# Mutating a minibinder against AF_0241

The target was the S-adenosyl-L-methionine-binding protein AF_0241 from Archaeoglobus fulgidus.

Target sequence: MILKPIGVVKSPFKTQNDAPRQGRFSDAVSEIAIFDEYADGLHKIENLRHIIVLYWMDKASRDKLRVVPPGETEERGVFTTRSPSRPNPIGLCVVEILEVERNRLKVRWLDALDGSPVIDIKKYSPEIDCVNQLEGQQP

Starting binder sequence: GPDELMTDAEKARVSELLGERMREAVEEVVAARKEREIPELEALVRFGEIYRSVVEEVGLKSPAAQDQAGDRFVDFSQEALRLFRRLAQ

In silico complex, binder last:
């Protein structure tokens, strides 16, 4: 079974040191360029304000199962963290769509390096993707 | 300045380097596939590495020139993946 990347990122982040730790803390604009053969999958995407972007972080170490997260002093398993250093370095960002032009999406809050492969895009759905303190109080 | 576009010489050089190195990468990925399967993702990761290296090697400094090179990277990546798929069938 073979994963098929659907596009690439164009961003102002040229090296890992240029990328923000959290995309939400940057007003930088990135562009998601979807390859022509997948363009039909963008039908009506202009009706969405937020999407989930899955991308590949190719600079990460892929042989670690434990890390010391930023601001912590002890190791814990990578699957309890958002560390890019993991067996499959898949980045996940919720981004805001700023503009749609053909196969190009201008977005903010994406933290991917310039040139990163795009794996997938999904609709952001607060009822599914956001767990808040009011969820358990619903009838 | 930040709005400075690529010169004709820079355009030609970027296109030459991307085309040559991405084709070489496709050939390497296809050759390795006879011994093991290498997904399109591995090829595209190599294309990104080539692209970032070419931008630095040519010395593109302005955001506008880097954006133009990025457009070429997108176009060449699509063509190189199409070649990869044809050779991998």
């Amino acid at each position: 079974m073979i994963l098929k990347p659907i596009g690439v990122v164009k961003s102002p982040f040229k090296t890992q040191n240029d990328a923000p730790r959290q995309g939400r803390f940057s007003d930088a604009v990135s562009e998601i360029a979807i390859f022509d053969e997948y363009a039909d999958g963008l039908h009506k995407i202009e009706n969405l304000r937020h999407i989930i972007v899955l991308y590949w972080m190719d600079k990460a170490s892929r042989d670690k199962l434990r890390v010391v997260p930023p601001g912590e002093t002890e190791e814990r398993g990578v699957f309890t963290t958002r560390s890019p250093s993991r067996p499959n370095p898949i980045g996940l960002c919720v981004v805001e769509i700023l503009e749609v032009e053909r196969n190009r999406l201008k977005v903010r809050w994406l933290d991917a390096l310039d040139g990163s492969p795009v794996i997938d895009i999904k609709k952001y759905s607060p009822e599914i993707d956001c767990v808040n303190q009011l969820e358990g109080q619903q009838p | 300045g930040p709005d400075e576009l690529m010169t004709d010489a820079e355009k030609a050089r970027v296109s030459e380097l991307l085309g040559e190195r991405m084709r070489e990468a496709v050939e390497e990925v296809v050759a390795a596939r006879k011994e093991r399967e290498i997904p399109e993702l591995e090829a595209l990761v190599r294309f990104g590495e080539i692209y970032r290296s070419v931008v630095e090697e040519v010395g593109l400094k302005s955001p506008a020139a880097q954006d133009q090179a990025g457009d070429r990277f997108v176009d060449f990546s699509q063509e190189a993946l199409r070649l990869f798929r044809r050779l991998a069938q």

All structures and binding outcomes here were predicted in silico, not measured.

## Trial 1: alanine 9 to glutamate, leucine 44 to alanine, glutamine 66 to arginine

With these three mutations, the binder was predicted to bind about equally well, so the parent sequence stayed. In binder helix 2, Leu44 had rested against target Pro5, Val8, Phe35 and Pro117, whereas alanine reached only the prolines. Nearby, binder Ile38 gained contact with target Trp56, and binder Glu40 with target Lys4 and Pro5.

In helix 3, Arg66 formed a salt bridge to target Asp114 but sat beside the similarly charged Lys14. Position 9 made no consistent contact. Gains and losses may have cancelled.

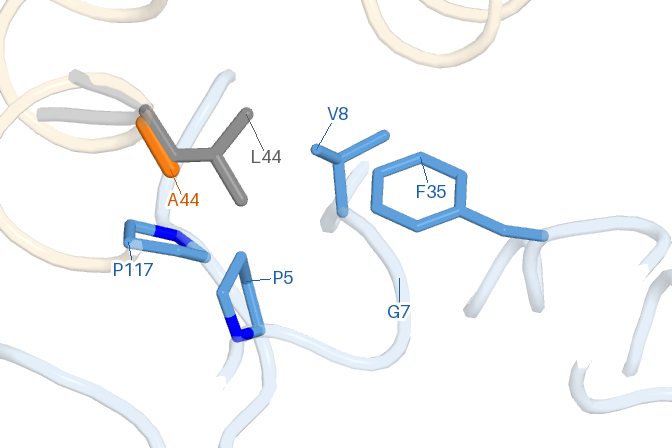
Leucine 44 to alanine near target Pro5, Val8, Phe35 and Pro117, with the old side chain gray, the new one orange and target residues blue. In every panel, a dashed line is a polar contact in that particular model; the description keeps to bonds found in a majority of the models.

## Trial 2: leucine 5 to glycine, glutamine 66 to valine

The computed call on this pair was probably unfavorable, and it was left behind. Binder loop position 5 had no lasting target contact either way, and Val66 only grazed target Lys14 and Asp114. Elsewhere, binder Asp67 lost its backbone hydrogen bond to target Lys10, and helix 2 lost packing against target Val8 and Asp58. The binder may have shifted slightly, though neither mutation could be singled out.

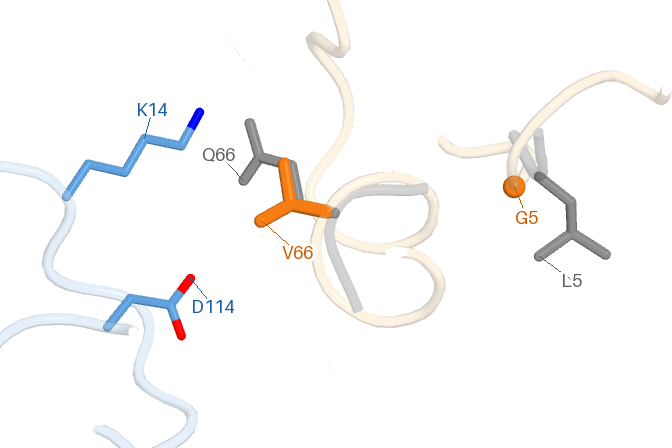
Glutamine 66 to valine and leucine 5 to glycine, with target Lys14 and Asp114.

## Trial 3: glutamate 40 to isoleucine, valine 45 to lysine, glutamine 78 to tryptophan

This variant was expected to bind far more weakly than the parent sequence and was discarded. It could not be placed reliably on the target, so only the old contacts offered clues. Binder Glu40 had skimmed the target's N-terminal loop, Val45 had leaned on target Trp56 and Asp58, and Gln78 had met target Phe35 while hydrogen bonding to the Asp36 backbone. A charge in a packing position, or a bulky ring replacing that amide, could plausibly have disrupted the fit.

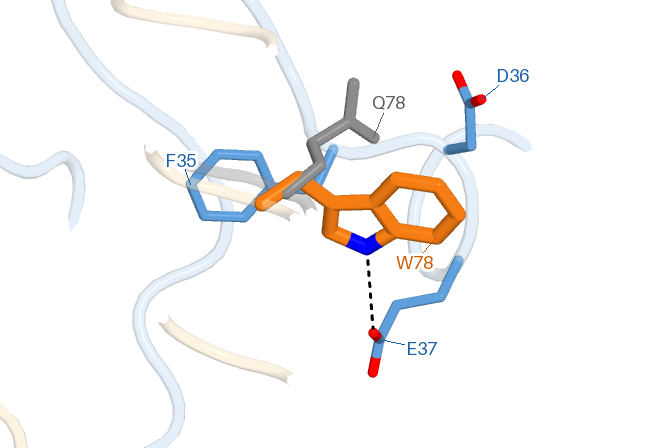
Glutamine 78 to tryptophan, with target Phe35, Asp36 and Glu37.

## Trial 4: arginine 36 to isoleucine, isoleucine 38 to leucine, leucine 44 to alanine

Together these mutations produced far tighter predicted binding, and the variant became the parent sequence. In the binder loop, Leu38 reached target Leu3, a hydrophobic pairing that isoleucine had not made, while position 36 stayed out of regular contact. Ala44 again kept target Pro5 and Pro117 and gave up Val8 and Phe35, and binder Glu40 again settled against target Lys4 and Pro5.

The smaller side chain may have let this end of helix 2 sit closer. However, Ala44 had also appeared in the neutral first trial, so the gain could only be assigned to the combination.

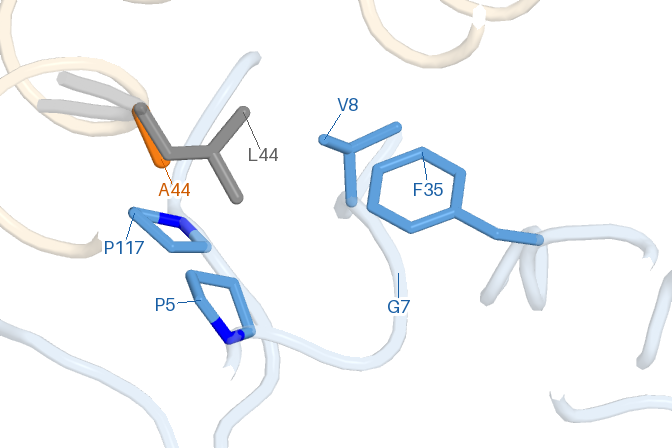
Leucine 44 to alanine, with target Pro5, Val8, Phe35 and Pro117.

## Trial 5: leucine 5 to proline, alanine 9 to glutamate, phenylalanine 84 to tyrosine

The modelled verdict on this set was destabilizing for binding, and it was not kept. None of the three positions held a target contact before or after. Binder Glu40 lost target Pro5 and binder Arg52 lost target Leu113, but new contacts appeared too, including a salt bridge from binder Glu42 to target Arg62. The contacts did not clearly explain the decline.

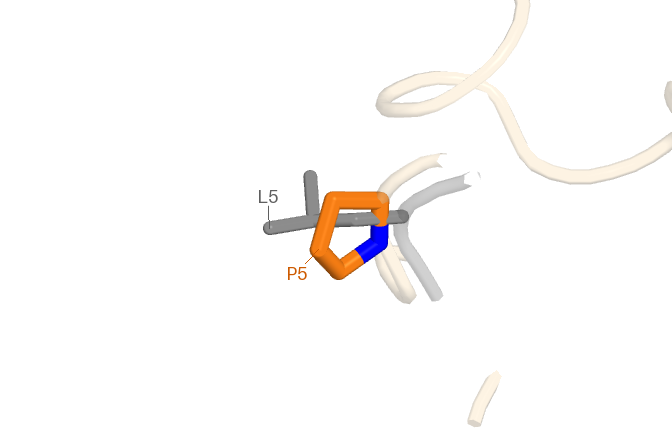
Leucine 5 to proline, with no target residue near enough to draw.

## Trial 6: glycine 48 to histidine

The glycine 48 to histidine variant was one to drop, with worse predicted binding. In helix 2, glycine had only brushed target Gly115. Histidine packed against it and hydrogen bonded to the backbone of target Asp114, but binder Arg52 lost its own bond to that backbone, and binder Leu41 came off target Pro117. The larger residue seemed to displace existing interactions, suggesting little spare room there.

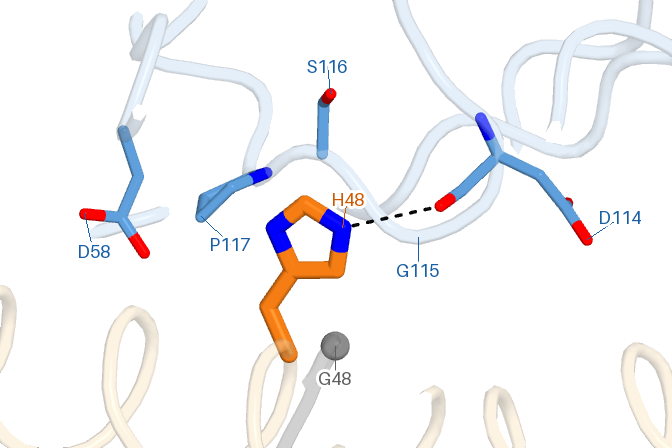
Glycine 48 to histidine, with target Asp58, Asp114, Gly115 and Pro117.

## Trial 7: leucine 5 to proline

With leucine 5 to proline alone, the binder was predicted to bind slightly better, and the mutation joined the parent sequence. Neither residue engaged the target, and binder Arg52 lost its contact with target Leu113, so the interface did not explain the gain. Proline may have stiffened the binder's N-terminal loop. The setback in trial 5 therefore probably involved Glu9 or Tyr84, alone or in combination.

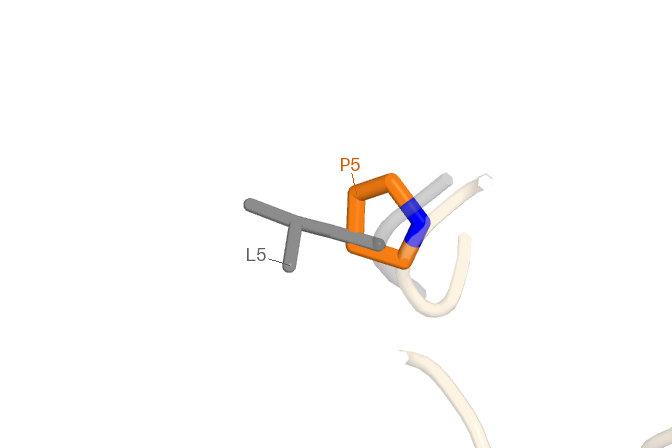
Leucine 5 to proline, too far from the target for any of its residues to appear.

## Trial 8: glutamate 10 to glutamine, alanine 43 to leucine, aspartate 67 to serine

These mutations were evaluated together, and the computed call was unfavorable, leaving the parent sequence unchanged. Binder positions 10 and 43 had no persistent target contacts. In helix 3, Asp67 had held target Lys10 through both a backbone hydrogen bond and a salt bridge. Serine kept the former but replaced the charge pair with an ordinary hydrogen bond. Weaker attraction to the lysine was a plausible cause, although helix 2 also lost some packing on target Pro5 and Pro117.

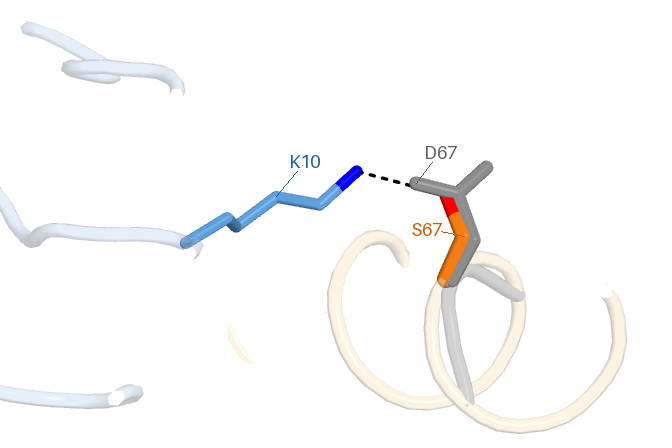
Aspartate 67 to serine, with target Lys10.

## Trial 9: leucine 41 to phenylalanine, valine 45 to leucine, aspartate 71 to glutamine

The expectation for this variant was far weaker binding than the parent sequence, and it was rejected. Phe41 kept leucine's contacts with target Trp56 and Pro117 and added Leu3, Lys4, Pro5 and Ile119. Leu45 stayed on target Trp56 but traded Asp58 for Pro117. Meanwhile, binder Ala44 lost target Pro5 and binder Tyr51 lost target Gly115, as though the extra bulk had propped helix 2 away.

In helix 3, Gln71 exchanged aspartate's salt bridges with target Lys10 and Arg104 for a hydrogen bond to Arg104. Either crowding or the missing charge could have outweighed the added packing.

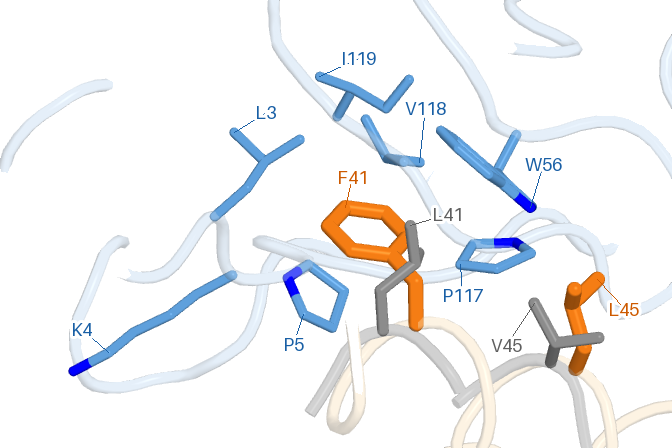
Leucine 41 to phenylalanine and valine 45 to leucine, with target Leu3, Pro5, Trp56, Pro117 and Ile119.

## Trial 10: leucine 41 to tryptophan, arginine 52 to tryptophan, glutamine 66 to glutamate

Compared with the parent sequence, this trio produced far looser predicted binding and was abandoned. No dependable bound arrangement emerged. Previously, binder Leu41 had fitted against target Trp56 and Pro117, Arg52 had bridged target Asp58 and the Asp114 backbone, and Gln66 had touched target Lys14. Tryptophan could not replace arginine's salt bridge and may have been too large at position 41, but the individual effects remained unresolved.

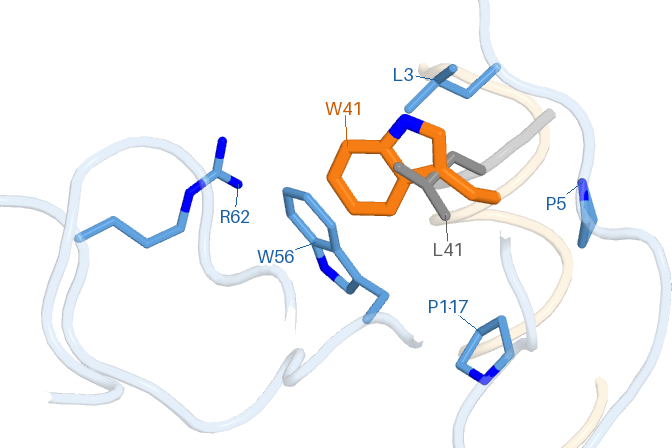
Leucine 41 to tryptophan, with target Leu3, Pro5, Trp56, Arg62 and Pro117.

## Trial 11: serine 77 to alanine, alanine 80 to methionine

The modelled verdict on these helix 3 mutations was stabilizing for binding, and both entered the parent sequence. Ala77 lay against target Phe35 just as serine had, and position 80 made no sustained target contact with either side chain. The contacts thus gave no explanation. Alanine might have favored the helix, or methionine might have improved the binder's internal packing.

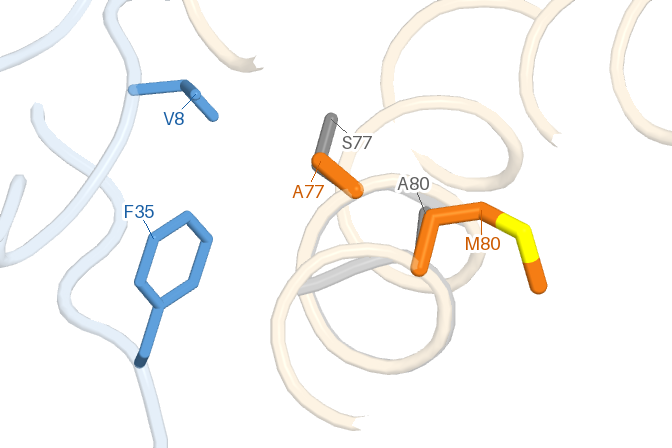
Serine 77 to alanine and alanine 80 to methionine, with target Val8 and Phe35.

## Trial 12: tyrosine 51 to arginine

The tyrosine 51 to arginine variant was a drop, predicted to bind worse. From helix 2, tyrosine had hydrogen bonded to target Asp114 and packed against both Asp114 and Gly115. Arginine made a salt bridge to Asp114 but gave up that packing and brought positive charge close to target Lys14. Binder Asp67 also lost its backbone bond to target Lys10. This patch of mixed charge apparently suited a neutral, polar aromatic better.

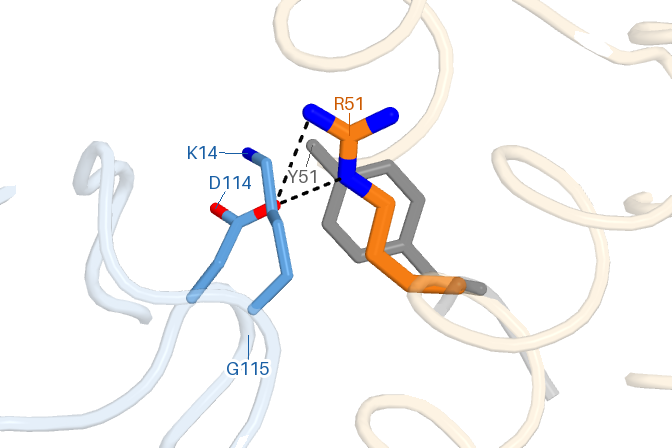
Tyrosine 51 to arginine, with target Lys14, Asp114 and Gly115.

## Trial 13: glutamate 40 to aspartate, glutamine 66 to tryptophan, glutamine 78 to valine

With these mutations, the binder was predicted to bind far worse, so the parent sequence stood. The shorter Asp40 kept target Lys4 but no longer reached Pro5. Val78 still met target Phe35 but lost glutamine's packing and hydrogen bonds with Asp36, and binder Arg82 lost its salt bridge to target Glu37. Trp66 made fuller contact with target Lys14. The losses at positions 40 and 78 looked the likelier causes, though neither was tested alone.

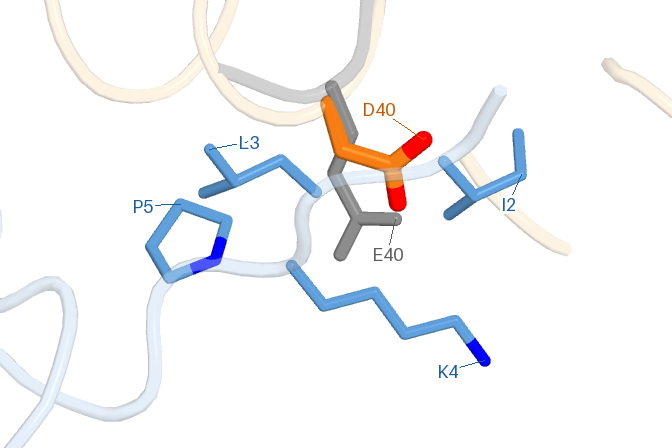
Glutamate 40 to aspartate, with target Ile2, Leu3, Lys4 and Pro5.

## Trial 14: glutamine 66 to leucine, alanine 77 to serine

The computed call on this pair was neutral, and it was not adopted. Leu66 rested on target Lys14, which glutamine had only skimmed, and Ser77 retained target Phe35. Binder Arg82 again lost target Glu37, suggesting that this bridge was dispensable. Restoring serine at no evident cost hinted that Met80 mattered in trial 11, although Leu66 could have masked a loss.

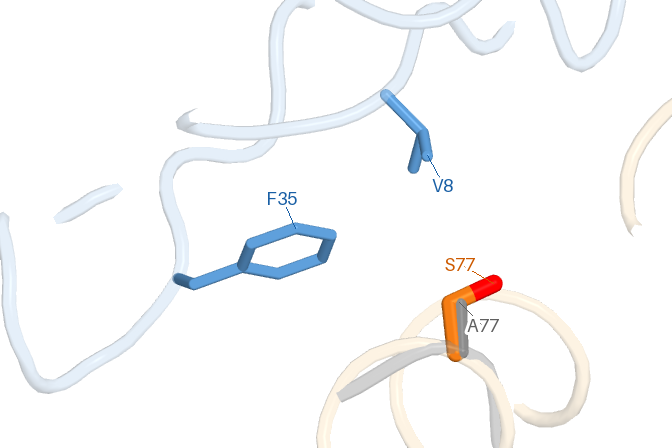
Alanine 77 to serine, with target Val8 and Phe35.

## The resulting design and what the predictions favored

The best design came from trial 11 and was predicted to bind far better than the start. It carried leucine 5 to proline, arginine 36 to isoleucine, isoleucine 38 to leucine, leucine 44 to alanine, serine 77 to alanine and alanine 80 to methionine.

Final binder sequence: GPDEPMTDAEKARVSELLGERMREAVEEVVAARKEIELPELEAAVRFGEIYRSVVEEVGLKSPAAQDQAGDRFVDFAQEMLRLFRRLAQ

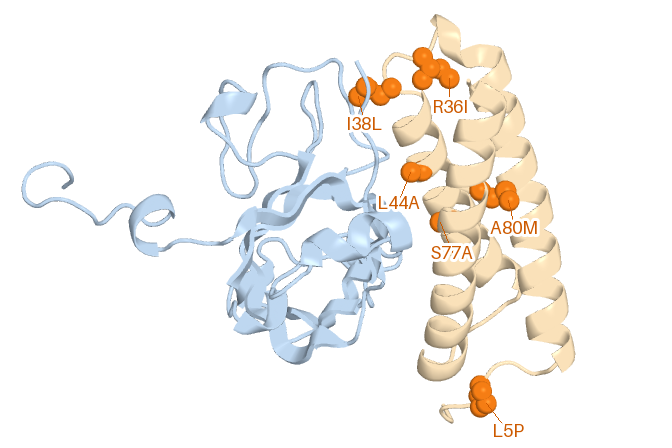
The final complex, with the target pale blue, the binder pale orange and side chains that differ from the start as orange spheres.

Around helix 2, the predictions favored modestly sized nonpolar residues: binder Leu38, Leu41, Ala44 and Val45 covered target Leu3, Pro5, Trp56 and Pro117, with Glu40 long enough to reach Pro5. Near target Asp114 and Gly115, they favored binder Gly48 over histidine and Tyr51 over arginine, alongside Arg52 paired with target Asp58.

On helix 3, the favored designs kept acidic Asp67 and Asp71 facing the target's Lys10 and Arg104 patch, and hydrophobic Phe73 and Val74 over target Val8. Binder Ala77, Gln78 and Leu81 surrounded target Phe35, with Gln78 hydrogen bonding to target Asp36 and binder Arg85 pairing with target Glu37.

The predictions argued against extra bulk at binder positions 41, 45 and 48, removing the charges at 52, 67 and 71, and replacing the amide at 78 with a hydrophobic group. Of those warnings, only the one at position 48 rested on a single mutation, and the others were inferred from combinations.